An exposed protein surface that mixes oily and charged groups poses two problems at once. A binder has to cover the tryptophan, leucine and phenylalanine side chains without crowding them, and it has to accommodate the glutamates and arginines nearby. Here that surface is a largely helical face of aspartate racemase from Enterobacterales, and the binder is an antibody Fv.

The target sequence: MNDACVRPEWVGVIATQGTLEAGWYQHRLAQQDIEVVVPTEEELTQWFVPGCYAVKRGALKEGGEWLSLQANALFARGAQKLVLACTEVPVALEAVNAPFRHLTFDPAQALAERCSQLWQITR

The starting design: VH: QVQLVESGGGLVKPGGSLRLSCAASGFTLINLFTNWVRQAPGKGLEWVGRIQPKVPSYTTDHAAPVKGRFAISRDDSENTLYLQMNSLKTEDTAVYYCTTLAVEDEDGGSEITYVWGQGTMVTVSS VL: DIQMTQSPSSLSASVGDRVTITCRAGQSIRTPVNWYQQKPGKAPKLLIYANYDLQSGVPSRFSGSGSGTDFTLTISSLQREDFATYYCQQHHNTLSFGGGTKVEIK

In silico complex, binder last:
Amino acid sequence: MNDACVRPEWVGVIATQGTLEAGWYQHRLAQQDIEVVVPTEEELTQWFVPGCYAVKRGALKEGGEWLSLQANALFARGAQKLVLACTEVPVALEAVNAPFRHLTFDPAQALAERCSQLWQITR
Amino acid sequence: QVQLVESGGGLVKPGGSLRLSCAASGFTLINLFTNWVRQAPGKGLEWVGRIQPKVPSYTTDHAAPVKGRFAISRDDSENTLYLQMNSLKTEDTAVYYCTTLAVEDEDGGSEITYVWGQGTMVTVSS
Amino acid sequence: DIQMTQSPSSLSASVGDRVTITCRAGQSIRTPVNWYQQKPGKAPKLLIYANYDLQSGVPSRFSGSGSGTDFTLTISSLQREDFATYYCQQHHNTLSFGGGTKVEIK
Repeated sequence: MNDACVRPEWVGVIATQGTLEAGWYQHRLAQQDIEVVVPTEEELTQWFVPGCYAVKRGALKEGGEWLSLQANALFARGAQKLVLACTEVPVALEAVNAPFRHLTFDPAQALAERCSQLWQITR
Repeated sequence: QVQLVESGGGLVKPGGSLRLSCAASGFTLINLFTNWVRQAPGKGLEWVGRIQPKVPSYTTDHAAPVKGRFAISRDDSENTLYLQMNSLKTEDTAVYYCTTLAVEDEDGGSEITYVWGQGTMVTVSS
Repeated sequence: DIQMTQSPSSLSASVGDRVTITCRAGQSIRTPVNWYQQKPGKAPKLLIYANYDLQSGVPSRFSGSGSGTDFTLTISSLQREDFATYYCQQHHNTLSFGGGTKVEIK
């Protein structure tokens, strides 16, 4: 691996509490030298959950407002990029034209790219 | 160009009150966490408090030395942060800064910027 | 809150010297460390974010390193404009700053 491919980053993960408690994303990202910032339980309750419910109701802009608060909390704790581990989040953030949208990533895409880089460098 | 500008500092007697303002330009505060940080003359940087975005409420946290005496508020329509300082003490003498982390939407990308104001001086003396 | 212990509190150095400043967190932190430069009468200026990334416009003689509990700011060849006070800062719950390191001309 070279420094450009396996450079330590600070990544926030937006996911359900159950997903975060299971530690799946934290473990997978740590294997690639990525530091993880996660929502607090209070943040999930006050912003993430209402945001996802709004999206499920079709209230995309309302959901985007809630989910932007969750995103900004992770940036405030030093996240440089966000992994959106919930399908409602990207749609909602697009609906509000979130200014950080280019720092957000699909978890499957991000993990697949890292795995491909690792295969190239004969682990 | 993103900017924070503090104002409202001055000389005040112990026990007095003062209200500081922090105006943002080039970006909006509405969804951002914002902080007040102070620096006594010849001393280091000390966190004073933080206010979170509006929903569900503008929850604030304060450092122990100022808790109950200082109150952080914001007016998102004026893009301005406030620090109300009551029951001032001589140890509150400091330069007060506001600071935040803003994400700017640039053509084709996003950029994180750590923003500090220039500071405003508060002197508490008899 | 996690306290940041910064050392040394002051140092004297000459132009061209290599300068190293350290911060130690009281326990392992899961958020990044920033480094600031402050000159008298001015607001702090960000130099390094995310432990080691240079802020735009910061000269390459500045570098950051470390993780967990130990973090370092290095100036590879000190210049006249680098005489200032330097602070580390962490984001765990609140903003916590190291006590500062004053770099003075020898």

All structures and outcomes here are computed, and none has been confirmed by experiment. H: and L: mark the binder's heavy and light chains, each numbered sequentially, and residues without a prefix belong to the target. Each step makes one or more swaps in the template, the best design so far.

Q: H:D105 in CDR-H3 rests against P99 and forms a salt bridge with R101, while L:N51 grazes W10. What does H:D105G/L:N51Y do to predicted affinity?

A: Lowers it, so the template stays. The variant has no reliable pose. Glycine cannot form the salt bridge and tyrosine needs more room than asparagine, so either swap could be responsible.

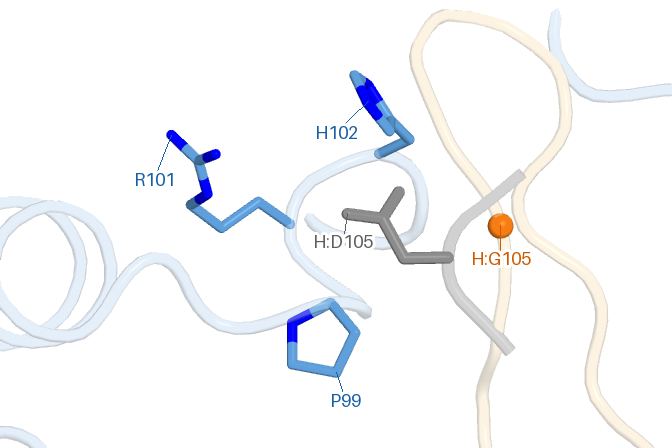
H:D105G near P99, R101 and H102, with the old side chain gray, the new one orange and target residues blue. Throughout, dashed lines are the polar contacts of just the one model drawn; the text goes by what most predictions agree on, which may be fewer bonds.

Q: H:G108 brushes H102, and the framework residue L:Y49 brushes Q80. Does H:G108N/L:Y49L reduce predicted binding?

A: Yes, sharply, and both swaps are dropped. No dependable pose emerges, and such faint contacts explain little. The glycine may permit a loop conformation, or the tyrosine may support neighboring loops.

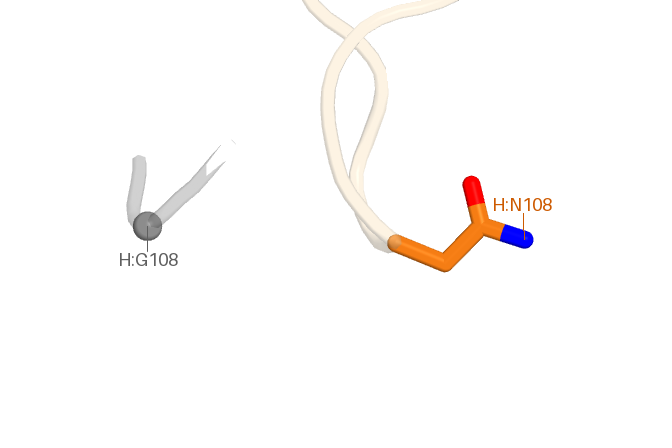
H:G108N laid onto the template's pose, with no target residue close enough to draw.

Q: H:N31 lies against L69 and makes a backbone hydrogen bond to N72, H:D105 touches P99 and R101, and L:H92 has no steady contact. If we swap in H:N31E/H:D105E/L:H92N, does the modelled binder hold on any differently?

A: Yes, it holds on better, and this becomes the template. Both glutamates keep their predecessors' contacts, and L:N92 just reaches R77. A longer acid might meet R101 more comfortably, but the contacts change too little to credit any one swap.

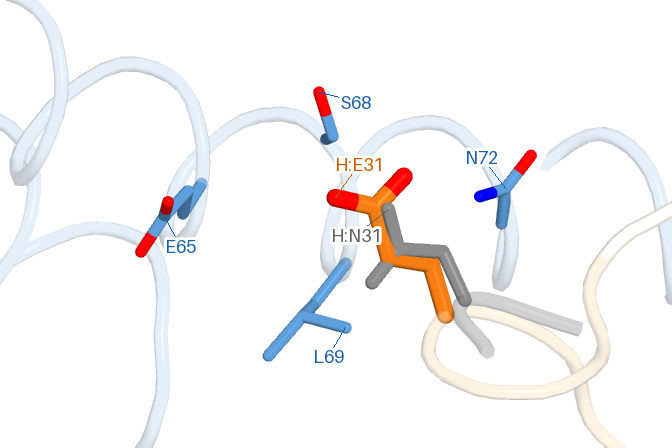
H:N31E beside E65, S68, L69 and N72.

Q: H:I112 sits against F75, Q80 and L103. L:Y52 lies along R7 and P8, hydrogen bonding to the R7 backbone, while L:D53 pairs with R7 and hydrogen bonds to Q80. What does H:I112L/L:Y52L/L:D53N do to predicted affinity?

A: Leaves it about unchanged, so the template stands. H:L112 keeps the same partners, as suits a similar hydrophobic side chain. L:L52 loses steady contact and L:N53 only skims Q80. A new salt bridge from L:R30 to E35 may compensate.

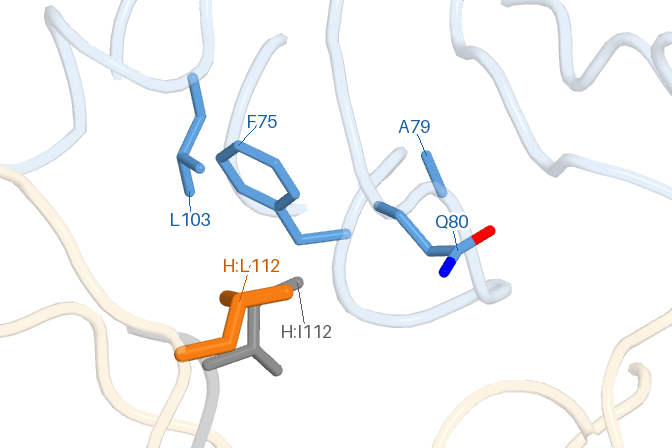
H:I112L among F75, A79, Q80 and L103.

Q: H:S110 hydrogen bonds to the backbone of P99 and H102 and nestles against F100 and L103, while L:N92 grazes R77. Does H:S110N/L:N92W reduce predicted binding?

A: Yes, by a wide margin, and neither is kept. H:N110 touches H102 and L103 but lacks serine's hydrogen bonds, and the H:E105 salt bridge to R101 disappears. L:W92 still only grazes R77. A disturbed CDR-H3 is plausible, though the bulky tryptophan may share the blame.

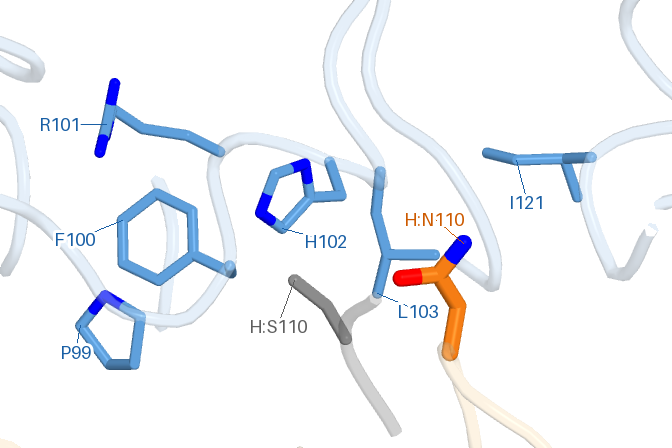
H:S110N near the target stretch from P99 to L103.

Q: H:P56 in CDR-H2 leans on Q46. If we swap in H:P56T, does the modelled binder hold on any differently?

A: Yes, it holds on better, and the template takes this swap. H:T56 lies against W66, while H:F33 gains L69 and H:V55 gains E65. Removing proline's constraint probably lets the loop settle against the helix. The gain comes despite lost backbone hydrogen bonds to W47 and H102, and despite H:E31 nearing the like-charged E65.

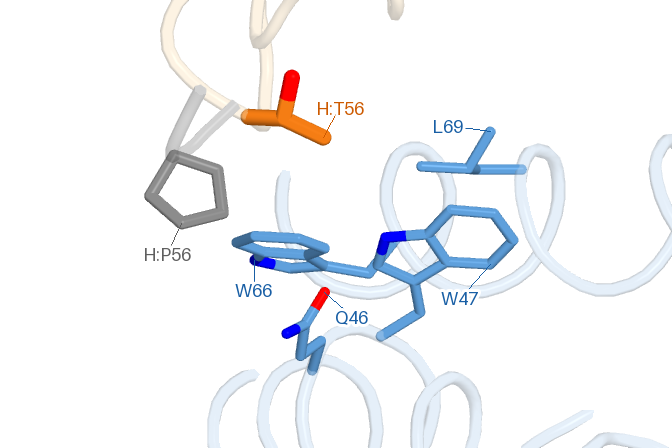
H:P56T with Q46, W47, W66 and L69.

Q: Next door, H:V55 presses against E65 and W66. What does H:V55A do to predicted affinity?

A: Leaves it much as it was, so valine stays. Alanine makes only light contact with W66 and L69, but H:T56 picks up W47 and L69, and H:E31 no longer sits close to E65. Those adjustments may offset the smaller side chain.

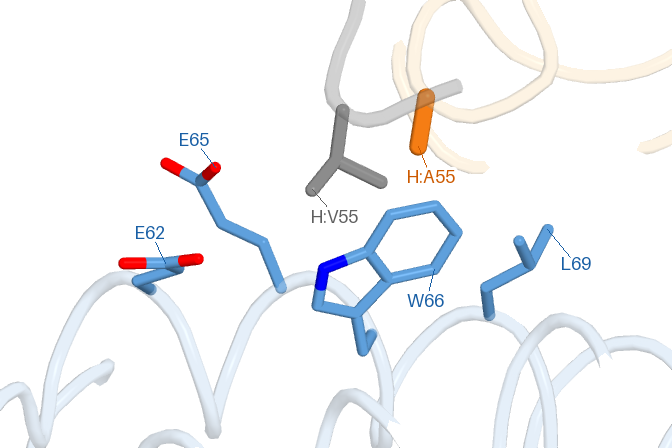
H:V55A near E62, E65, W66 and L69.

Q: Does H:V55G, which removes that same side chain from E65 and W66 entirely, reduce predicted binding?

A: No, binding holds, and the template is unchanged. Glycine skims W66 and L69, and H:T56 again takes up W47 and L69. Together, these two steps suggest that the valine side chain is dispensable.

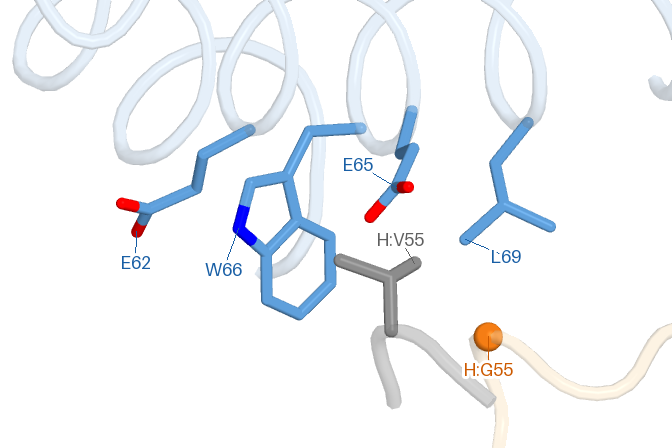
H:V55G near E62, E65, W66 and L69.

Q: H:V103 touches the rings of F75 and F100. If we swap in H:V103K, does the modelled binder hold on any differently?

A: Yes, it loses hold, and valine is retained. Lysine keeps F100 but leaves F75, and H:S110 loses its hydrogen bond to P99. New contacts form elsewhere with F75 and A76, yet a long, charged side chain probably suits this oily patch poorly.

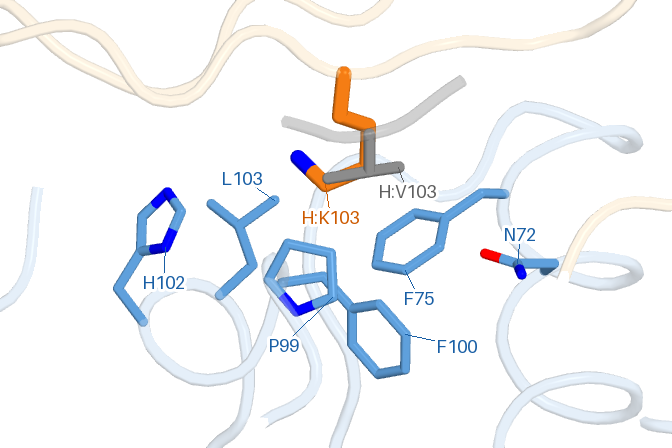
H:V103K near F75, P99, F100 and L103.

Q: H:F33 covers L69, N72, A73 and A76, H:T56 meets W66, and H:L101 meets F75. What does H:F33W/H:T56H/H:L101F do to predicted affinity?

A: Lowers it greatly, so all three are discarded. The complex cannot be modelled with confidence. Each swap adds bulk where the chains already touch, making crowding a likely cause, although no single position is implicated.

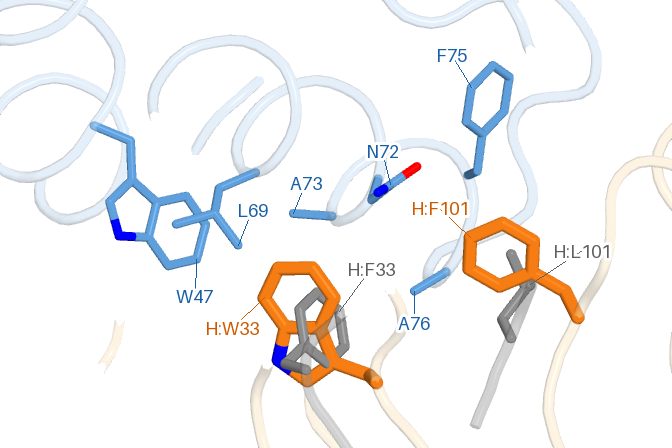
H:F33W and H:L101F with W47, L69, N72, A73, F75 and A76.

Q: H:S110 now hydrogen bonds to the P99 backbone and touches F100 and L103, while L:D53 hydrogen bonds to Q80. Does H:S110E/L:D53Y reduce predicted binding?

A: No, binding holds about level, and the template remains. H:E110 trades serine's contacts for a hydrogen bond and packing with H102. L:Y53 lies against R7 and Q80, hydrogen bonding to Q80 and the backbone of P8 and E9. Gains and losses may cancel, but serine is evidently not the only workable residue at H:110.

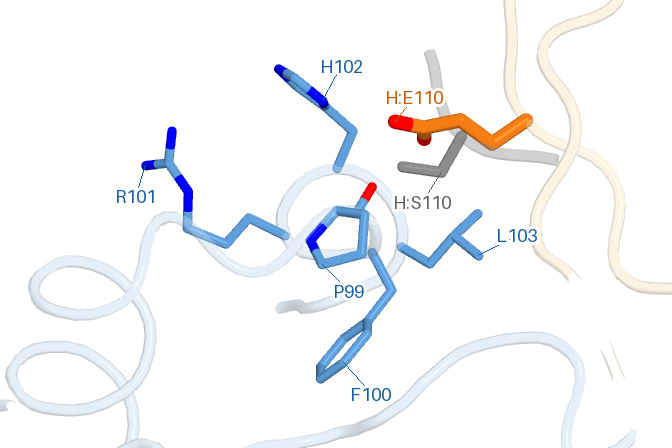
H:S110E beside P99, F100, R101, H102 and L103.

Q: H:Q52 touches and hydrogen bonds to W47, H:V55 meets E65 and W66, and H:S110 meets P99, F100 and L103. If we swap in H:Q52P/H:V55W/H:S110L, does the modelled binder hold on any differently?

A: Yes, it loses much of its hold, and the swaps are dropped. There is no trustworthy pose. Proline could distort CDR-H2, tryptophan could crowd a spot where small residues suffice, and leucine offers no side-chain hydrogen bond. Their effects cannot be separated.

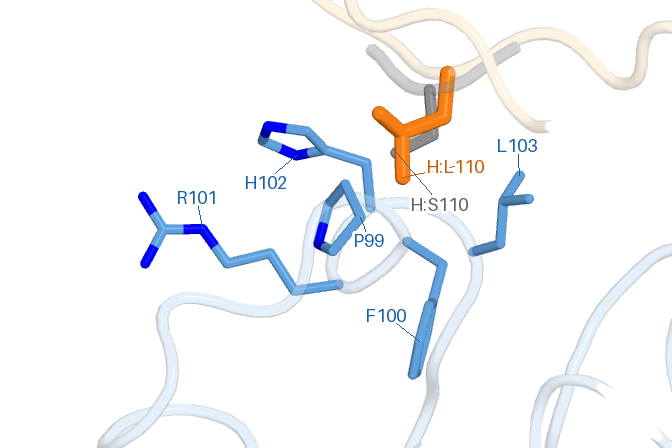
H:S110L laid onto the template's pose, near P99 through L103.

Q: H:L32 in CDR-H1 only brushes N72. What does H:L32R do to predicted affinity?

A: Lowers it, so leucine stays. Arginine finds no steady partner, and CDR-H3 contacts shift around F75 and A76. Direct contacts hardly explain the loss, and the leucine may instead help brace the binder's own loops.

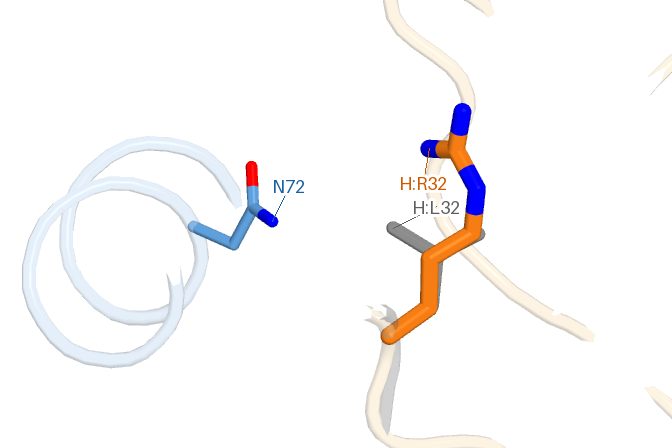
H:L32R near N72.

Q: H:E31 sits near E65 and makes a backbone hydrogen bond to N72, H:Y114 grazes F75, and L:P32 rests on W10, R77 and G78. Does H:E31D/H:Y114G/L:P32V reduce predicted binding?

A: Yes, severely, and the template stands. No reliable pose is found. Losing both an aromatic ring and a proline could loosen the loops, and the shorter acid may also contribute.

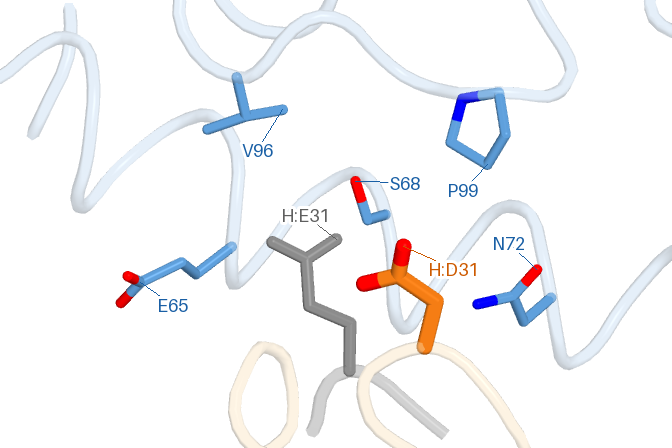
H:E31D laid onto the template's pose, near E65, S68, N72, V96 and P99.

Q: If we swap in L:P32I alone, at that same spot against W10, R77 and G78, does the modelled binder hold on any differently?

A: Yes, it loses hold, and proline is kept. Isoleucine reaches the same partners, but neighboring L:T31 lets go of R77. Proline may matter for the shape it gives CDR-L1, which would also fit the previous step.

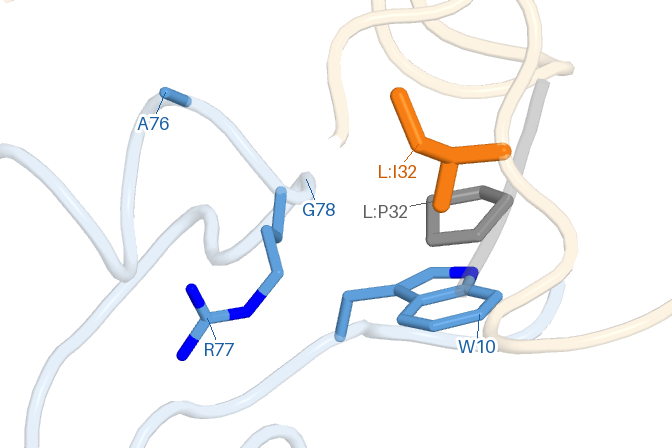
L:P32I with W10, A76, R77 and G78.

Q: H:Y114 skims F75, and L:Y52 lies against P8. What does H:Y114W/L:Y52T do to predicted affinity?

A: Raises it, giving a new template. H:W114 settles on A76, and L:T52 hydrogen bonds to E9. H:L101 also reaches A76, and L:Y49 gains G78 and a hydrogen bond to the F75 backbone, while CDR-H3 gives up contacts with P99 and H:V103 leaves F75. Better coverage of the helix end and a hydroxyl for E9 could both help, but neither swap is tested alone.

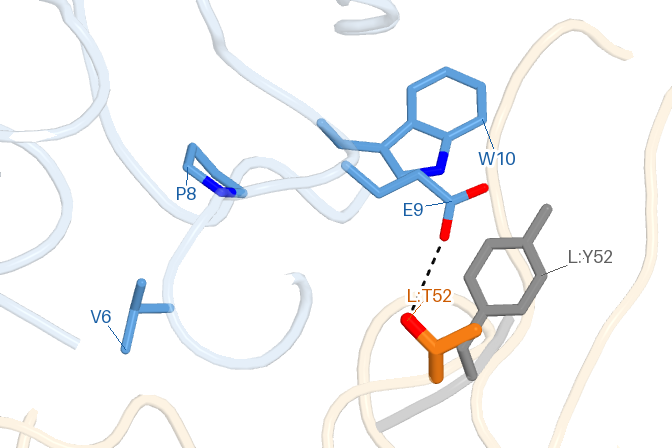
L:Y52T near V6, P8, E9 and W10.

Q: H:T34 has no steady target contact, and L:T52 hydrogen bonds to E9. Does H:T34M/L:T52S reduce predicted binding?

A: No, binding holds without improving, so the template stays. H:M34 also makes no steady contact. Serine preserves the bond to E9, suggesting that the hydroxyl matters more than threonine's methyl group.

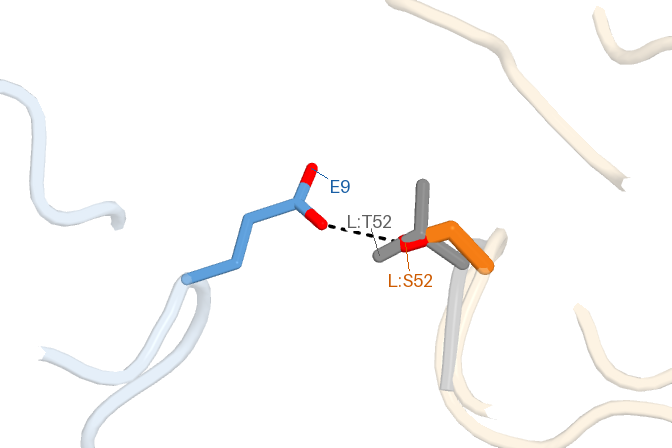
L:T52S beside E9.

The best design overall carries H:N31E/H:P56T/H:D105E/H:Y114W/L:Y52T/L:H92N. It has a confidently modelled interface and is predicted to bind far better than the start.

Its sequence: VH: QVQLVESGGGLVKPGGSLRLSCAASGFTLIELFTNWVRQAPGKGLEWVGRIQPKVTSYTTDHAAPVKGRFAISRDDSENTLYLQMNSLKTEDTAVYYCTTLAVEEEDGGSEITWVWGQGTMVTVSS VL: DIQMTQSPSSLSASVGDRVTITCRAGQSIRTPVNWYQQKPGKAPKLLIYANTDLQSGVPSRFSGSGSGTDFTLTISSLQREDFATYYCQQHNNTLSFGGGTKVEIK

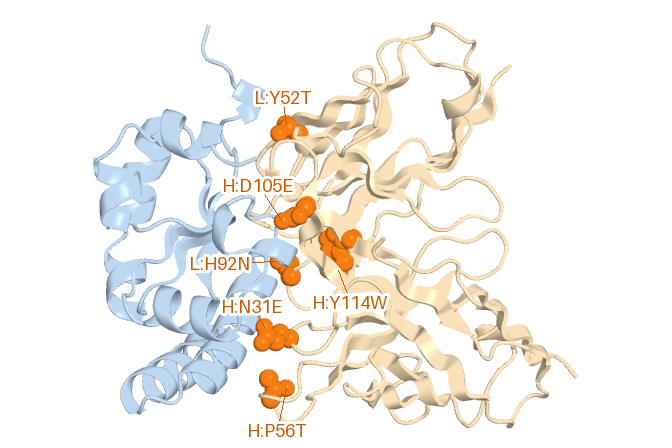
The final complex, with the target pale blue, the binder pale orange and side chains that differ from the start as orange spheres.

The predictions favor close hydrophobic coverage of the target from L69 to A76 and across F100 and L103. H:F33, H:P53 and H:L101 supply it, along with nonpolar H:V103 and isoleucine or leucine at H:112. Threonine at H:56, against W66, is the one improvement traced to a single swap, while H:55 can be valine or smaller.

Around that core, the models favor H:Q52 against W47, proline at L:32 against W10 and G78, and L:Y49 hydrogen bonding to the backbone of F75 and A79. Tryptophan at H:114 over A76 and a small hydroxyl side chain at L:52 facing E9 are favored as a pair. The glutamates at H:31 and H:105 also arrive in a group, and the salt bridge to R101 is not among the final contacts.

The predictions argue against lysine at H:103, arginine at H:32, isoleucine at L:32, and enlarging several contact residues at once. Residues that scarcely touch the target also deserve care, since they may hold the binding loops in shape.